Side-chain replacements in an antibody against SUMO1

The target is vertebrate small ubiquitin-related modifier 1 (SUMO1), which cells attach to other proteins to regulate them. The site spans several strands and neighbouring loops rich in acidic side chains.

Target sequence: MSDTETKPSSDGGEKKDGEYIKLKVIGQDNSEIHFKVKMTTHLKKLKESYSQRQGVPVNSLRFLFEGQRITDNLTPKELGMEDEDVIEVYQEQTGGCRND

Starting antibody Fv: VH: QVQLVESGGGVVRPGRSLRLSCAASGFTLSDYAMNWVRQAPGKGLEWVAYIRARGFLKYYRDSVKGRFTISRDDSKNTLYLQMNSLRTEDTAVYYCARGMNLGGGGYSIRSPLDVWGLGTTVTVSS VL: DIVMTQSPLSLSVTPGEPASISCRSSQSLLRSNGITYLDWYLQKPGHSPQLLIYLASNRASGVPDRFSGSGSGTEYTLKISRVEAEDVGVYYCMQYYRSTSTFGQGTKLEIK

The predicted pose of the binder on its target:
């Protein structure tokens, strides 16, 4: 289990600013890695941790939440994320005739 | 005219396979998430599977995971459902249904089903 | 899974009279983005389902204004202000809050 933090929450029913949620990060090969993050934590570390596990530079990947690109300083709260939400990961496009 | 037409249903014994197709016309399939929904005889609607527009993201109801595979061939404007290890409880009319684009460009996993096909009947009996 | 419970399971309505169908979800369908992920569908006898109401209260294209949806949290209502003969069929609510969708068990509407 990769995490940006390890603090557990036992209160299961609330999504407060300091509480953790589980995010599912799914690559184009259908591999799935789970991260626990605080609602107020920038998603930069999640992106870096995923890229490290995949063995690629973070700037070679784009991370999308429901079509919205996740930039480093966005938080789950700002994106309207909730527990069990999905982040999709794609190869970064370079222009021209490319697959998506 | 926007239309979805399913095919590939039939009568098979338990444990066998079927592949359903859903031919889209009047719109570009690659712009839309697509779904399969089924209805057992005399019963209500049951969502089966989802596939994202232009993508690999797929979801299934628990009872079909590992047995059914949703896929799309956007160059043929066609959606598929591969149904393996069929069981009697899979007997139903199968509809394909288009996910309404609410501004996420077909990337959202949360979409209403605004266009439905005519349905194809799958009967699994011994 | 989010369980969707409809009531009543059937109703008979005199033409011209109102009808109301309820749908209850086992958890809130309102996400933090302010959007409620609840649809209503009608399946007329012998036909495929058709979308009536999406996102709790929006009428789909071509749906008469006698149909309206409302509700929040875990309670949702579909209302028909004046029932017509063409409204006969089975009505379903559907949630699509997360990655999987579930339907209610259906409400059969008949004309007296």
């Amino acid at each position: 289990m990769s995490d940006t933090e390890t603090k557990p929450s036992s209160d299961g029913g609330e999504k407060k600013d300091g509480e953790y949620i589980k995010l599912k990060v799914i690559g184009q090969d259908n591999s799935e890695i789970h991260f626990k993050v605080k609602m107020t934590t920038h998603l930069k570390k999640l992106k870096e941790s995923y890229s490290q596990r995949q063995g690629v530079p973070v700037n070679s990947l784009r991370f999308l939440f429901e079509g919205q690109r996740i930039t480093d300083n966005l938080t789950p709260k700002e994106l309207g994320m909730e527990d069990e939400d999905v982040i999709e990961v794609y190869q970064e496009q370079t222009g021209g005739c490319r697959n998506d | 005219q926007v239309q979805l037409v399913e095919s590939g249903g039939g009568v098979v014994r338990p444990g066998r396979s079927l592949r359903l197709s859903c031919a889209a016309s009047g719109f570009t399939l690659s712009d839309y998430a697509m779904n399969w929904v089924r209805q057992a005889p005399g019963k209500g609607l049951e969502w089966v599977a989802y596939i994202r527009a232009r993508g690999f993201l797929k979801y299934y109801r628990d009872s079909v995971k590992g047995r059914f595979t949703i896929s799309r061939d956007d160059s043929k404007n066609t959606l598929y459902l591969q149904m393996n290890s069929l069981r009697t409880e899979d007997t139903a009319v199968y509809y394909c249904a288009r996910g309404m684009n609410l501004g996420g460009g077909g990337y959202s996993i949360r979409s209403p089903l605004d266009v439905w096909g005519l349905g194809t009947t799958v009967t699994v009996s011994s | 899974d989010i369980v969707m419970t409809q009531s009543p399971l059937s109703l008979s309505v005199t033409p011209g009279e109102p009808a109301s169908i309820s749908c209850r979800s086992s958890q809130s369908l309102l996400r933090s983005n302010g959007i409620t992920y609840l649809d209503w569908y009608l399946q007329k006898p012998g036909h495929s389902p058709q979308l009536l109401i999406y996102l709790a209260s929006n009428r789909a294209s071509g749906v008469p204004d006698r149909f309206s949806g409302s509700g929040s949290g875990t309670e949702y209502t579909l209302k028909i202000s004046r029932v017509e003969a063409e409204d006969v069929g089975v009505y379903y609510c559907m949630q699509y809050y997360r990655s999987t969708s579930t339907f209610g068990q259906g409400t059969k509407l008949e004309i007296k």

All structures and binding effects here are predicted by computation rather than measured in a laboratory. Numbering is sequential along each chain. Antibody residues are labelled heavy or light, and unlabelled residues belong to the target.

Initially, heavy F56 lies against I26, G27, Q28 and Y90, while heavy R52, heavy R110 and light R31 form salt bridges with E88, E66 and D85, respectively. Each design is built on the running best, beginning with this antibody.

Swapping in heavy L57->K and light S32->H is predicted to leave the antibody a far weaker binder. The leucine rests on V86 and E88, and the serine makes a backbone hydrogen bond with E82. The variant has no reliable pose, so contacts cannot explain the drop.

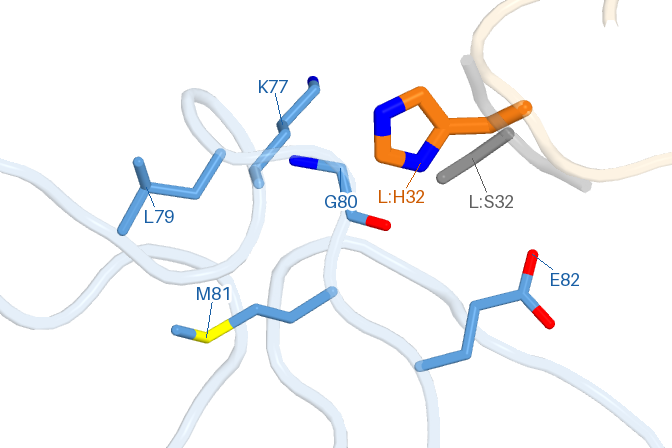
Light S32->H near G80 and E82, overlaid on the earlier pose, with the old side chain gray, the new one orange and target residues blue. Only one of the repeated predictions is pictured each time, with dashes for its possible hydrogen bonds; some don't hold up in repeat predictions, and the text doesn't count them.

Given heavy R110->Y and light R98->H, the model expects greatly diminished binding. The heavy-chain arginine pairs with E66, and the light-chain one contacts D83 and E84. This design cannot be placed with confidence, but removing two positive charges plausibly suits an acidic surface poorly.

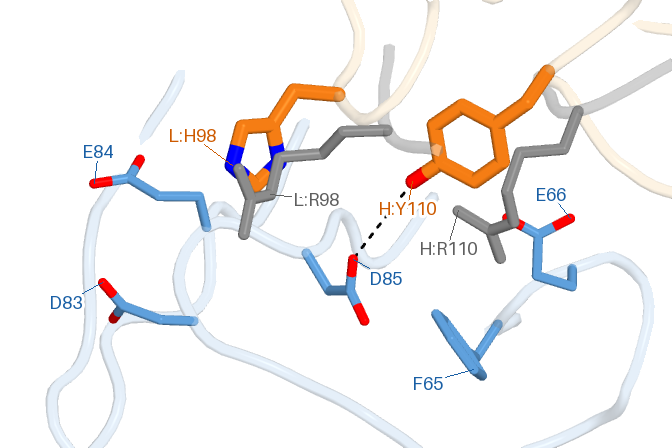
Heavy R110->Y and light R98->H near E66, D83 and E84.

With heavy R52->N, light S32->A and light Y97->R, the design is predicted to far outperform the running best, and replaces it. Light R97 turns a hydrogen bond with E82 into a salt bridge, and light A32 adds packing against G80. Heavy N52 hydrogen bonds to E88 in place of a salt bridge. Elsewhere, heavy R54 reaches Y90, heavy Y107 reaches L64 and Y90, and light R98 loses its contacts. No single replacement can be credited.

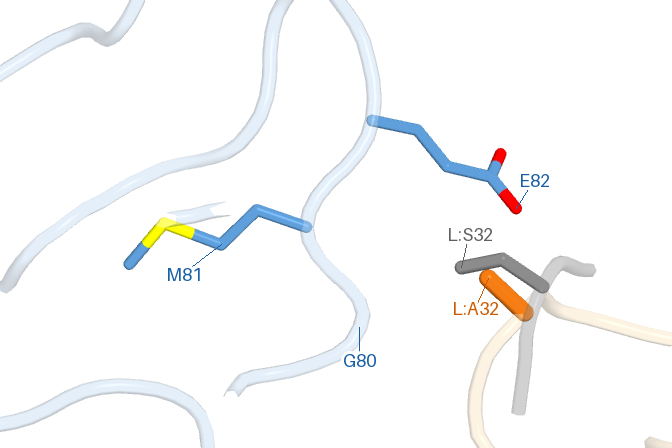
Light S32->A beside G80, M81 and E82.

Swapping in heavy R54->G and light R98->T should, by prediction, make a stronger binder, and both carry forward. Glycine gives up most of the contact with Y90, which gains a hydrogen bond from heavy N52. Light position 98 has no lasting contact before or after, so the contacts explain little of the gain.

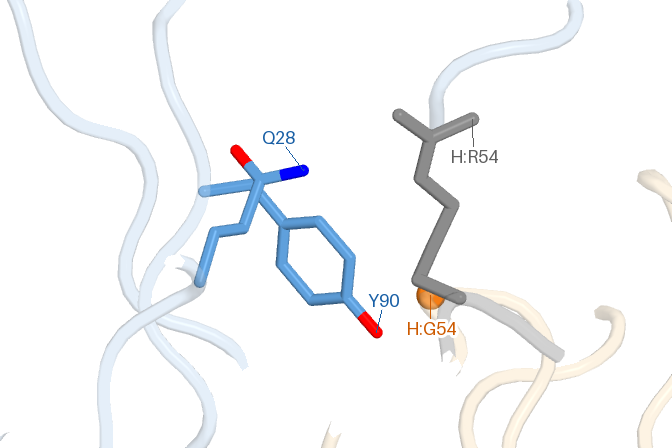
Heavy R54->G near Q28 and Y90.

Given heavy G105->N, heavy S108->V and light S101->R, the model expects improved binding, making this the running best. Heavy N105 adds a hydrogen bond to the backbone of G67, heavy V108 rests on E66 as serine does, and light position 101 stays out of steady contact. Heavy I109 and heavy R110 gain backbone hydrogen bonds with E66, and heavy I109 meets V86, suggesting a better-seated loop.

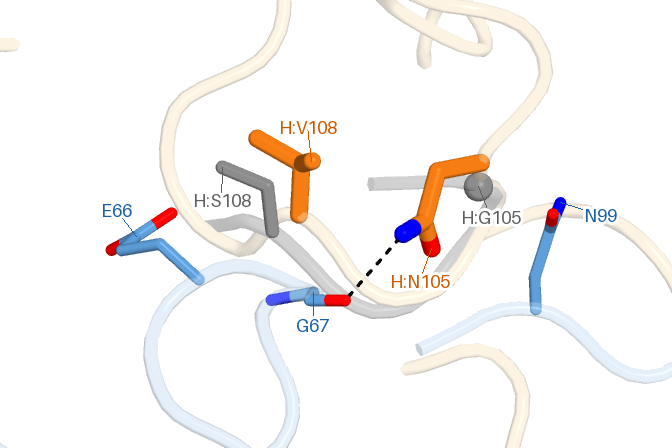
Heavy S108->V and heavy G105->N near E66 and G67.

Assessed with heavy G54->H, heavy V108->N and light A32->L, the design is predicted to underperform the running best. Histidine gains a hydrogen bond to Y90, and leucine keeps alanine's contacts. However, heavy N108 only grazes the target, and its loop loses three backbone hydrogen bonds with E66 and G67, which may outweigh the gain.

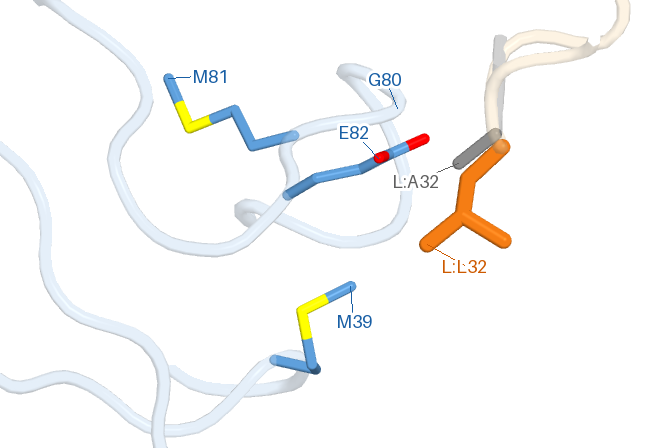
Light A32->L beside G80, M81 and E82.

Introducing heavy N52->S, heavy Y59->I and light R97->Y leaves a much weaker predicted binder. The shorter serine loses the hydrogen bond to E88, and isoleucine loses a faint touch on V86. Light Y97 offers E82 only a hydrogen bond, and light R31 also loses its salt bridge there. Poorer charge pairing probably contributes.

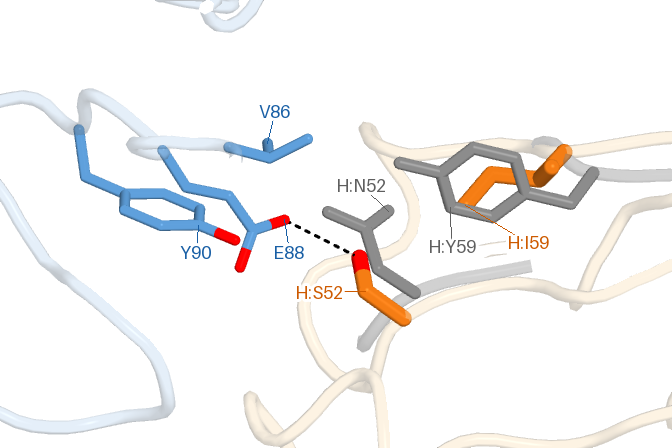
Heavy N52->S and heavy Y59->I near V86, E88 and Y90.

Given heavy F56->Y, light R31->F and light A32->D, expected binding falls sharply. No trustworthy pose emerges. In the running best, light R31 pairs with E82 and D85 and light A32 sits against E82, so removing a positive charge and adding a negative one may cause repulsion.

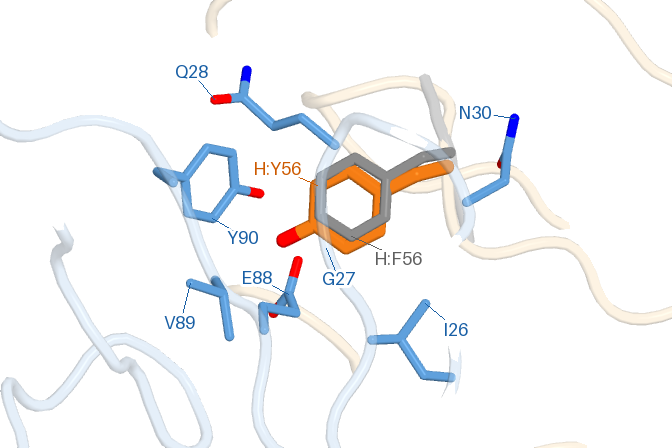
Heavy F56->Y, overlaid on the earlier pose, near I26, Q28 and Y90.

With heavy F56->N, heavy G104->H and heavy R110->H, the design is computed to trail the running best. Asparagine trades the ring's broad packing for a hydrogen bond to the backbone of G27. Heavy H110 still touches E66 but lacks the salt bridges to E66 and D85. Heavy H104 adds only a glancing contact, and heavy N105 loses its bond to G67. Both packing and charge may matter.

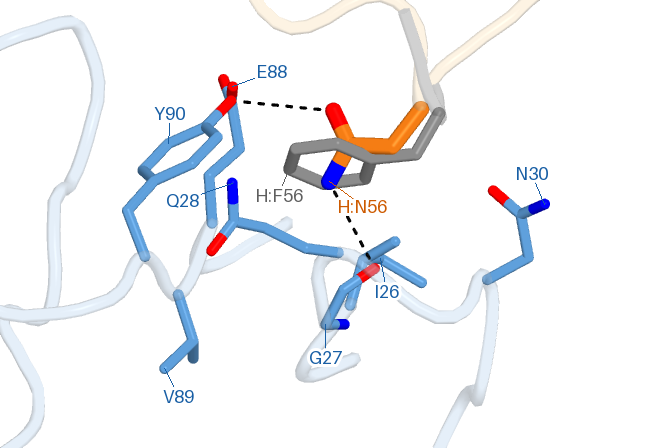
Heavy F56->N near I26, G27 and Q28.

Swapping in heavy Y107->F, heavy V108->K and heavy S111->T is predicted to leave about as good a binder, so the running best stays. Phenylalanine preserves the contacts with L64, Y90 and G67, suggesting that the hydroxyl is dispensable. Lysine still lies against E66 and adds a hydrogen bond to its backbone, while heavy position 111 remains unengaged.

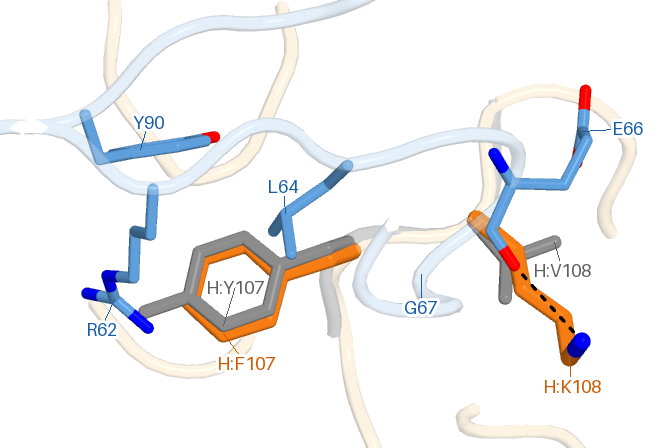
Heavy Y107->F and heavy V108->K near L64, E66 and Y90.

Given heavy F56->T, heavy Y107->E and heavy V108->R, the model expects much poorer binding. Glutamate adds a salt bridge with R62, and arginine exchanges packing on E66 for a bond to its backbone. Threonine, however, retains only Q28 among the ring's partners, a plausible cost. Heavy L57 also leaves V86, and heavy N105 and heavy I109 lose hydrogen bonds.

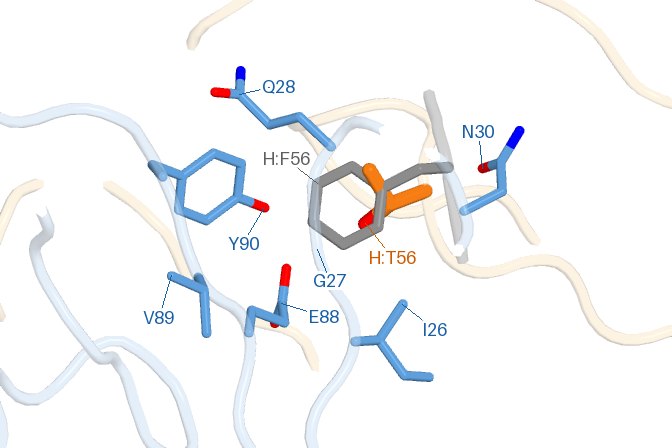
Heavy F56->T near I26, Q28 and Y90.

Assessed with heavy Y107->W, light R31->Y and light A32->E, the design is predicted to fall far behind the running best. Tryptophan lies against R62 and L64, losing Y90 and the backbone bond with G67. Light Y31 hydrogen bonds to D85 but cannot form arginine's salt bridges, and light E32 brings a probably repulsive charge close to E82.

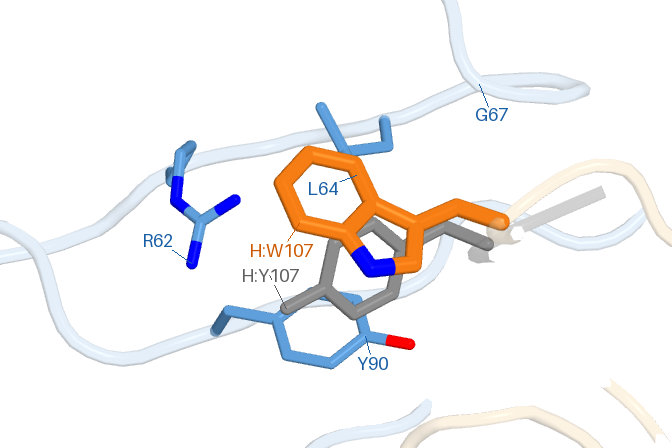
Heavy Y107->W near R62, L64, G67 and Y90.

Swapping in heavy F56->T, light L30->N and light N33->E gives a far weaker binder in the model. The original light residues merely brush the stretch from L79 to E82, whereas heavy F56 packs extensively. Losing the ring and adding an acid could both hurt, but there is no dependable pose to show it.

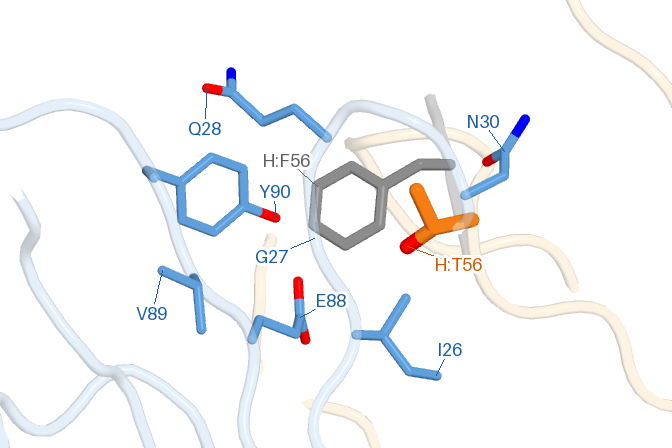
Heavy F56->T near G27, Q28 and E88.

Given heavy N105->G, heavy V108->S and light L30->V, the model expects diminished binding. Glycine loses the contact with G67, and although serine still touches E66, heavy I109 and heavy R110 lose their backbone bonds there. This mirrors the earlier gain and suggests that heavy N105 and heavy V108 help as a pair, though light V30 also loses a faint contact with E82.

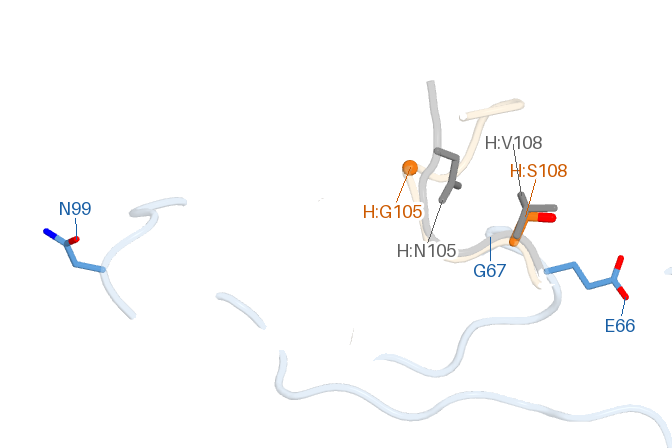
Heavy V108->S and heavy N105->G near E66 and G67.

With heavy F56->W, heavy V108->K and light R31->K, the design is predicted to greatly underperform the running best. Each new residue keeps the old partners, yet heavy L57 leaves V86 and heavy Y107 loses its backbone bond with G67. Since heavy K108 appears tolerated in an earlier design, the larger ring or shorter light-chain lysine may be shifting the fit.

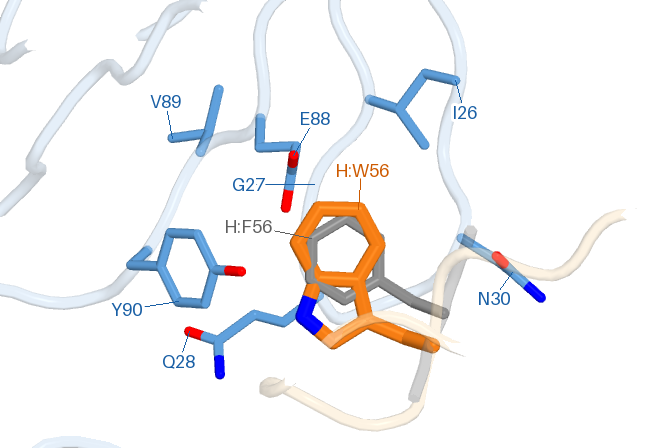
Heavy F56->W near I26, Q28, E88 and Y90.

The overall best design carries heavy R52->N, heavy R54->G, heavy G105->N and heavy S108->V, with light S32->A, light Y97->R, light R98->T and light S101->R. It is predicted to bind far better than the starting antibody, through a confidently modelled interface.

Final sequence: VH: QVQLVESGGGVVRPGRSLRLSCAASGFTLSDYAMNWVRQAPGKGLEWVAYINAGGFLKYYRDSVKGRFTISRDDSKNTLYLQMNSLRTEDTAVYYCARGMNLGGNGYVIRSPLDVWGLGTTVTVSS VL: DIVMTQSPLSLSVTPGEPASISCRSSQSLLRANGITYLDWYLQKPGHSPQLLIYLASNRASGVPDRFSGSGSGTEYTLKISRVEAEDVGVYYCMQYRTSTRTFGQGTKLEIK

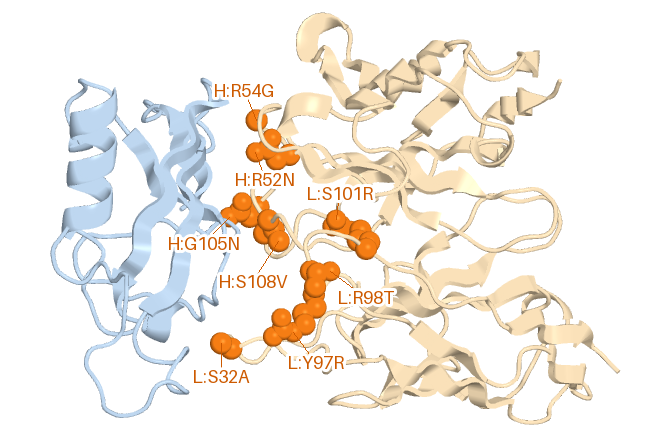
The final complex, with the target pale blue, the antibody pale orange and side chains that differ from the start as orange spheres.

Against this target, the predictions favor arginines facing the acidic loops: heavy R110 at E66 and D85, light R31 at E82 and D85, and light R97 at E82. On the strands they favor aromatic rings of moderate size, with phenylalanine at heavy 56 and tyrosine or phenylalanine at heavy 107, alongside heavy L57 on V86 and a hydrogen bond from heavy N52 to E88. Heavy N105, heavy V108 and heavy I109 accompany a network of backbone bonds around E66 and G67, and a small, neutral alanine suits light 32.

Designs fare worse in prediction when they remove those arginines, put acids at light 32 or 33, replace heavy F56 or loosen the backbone network. Because the replacements come in groups, each preference remains an inference.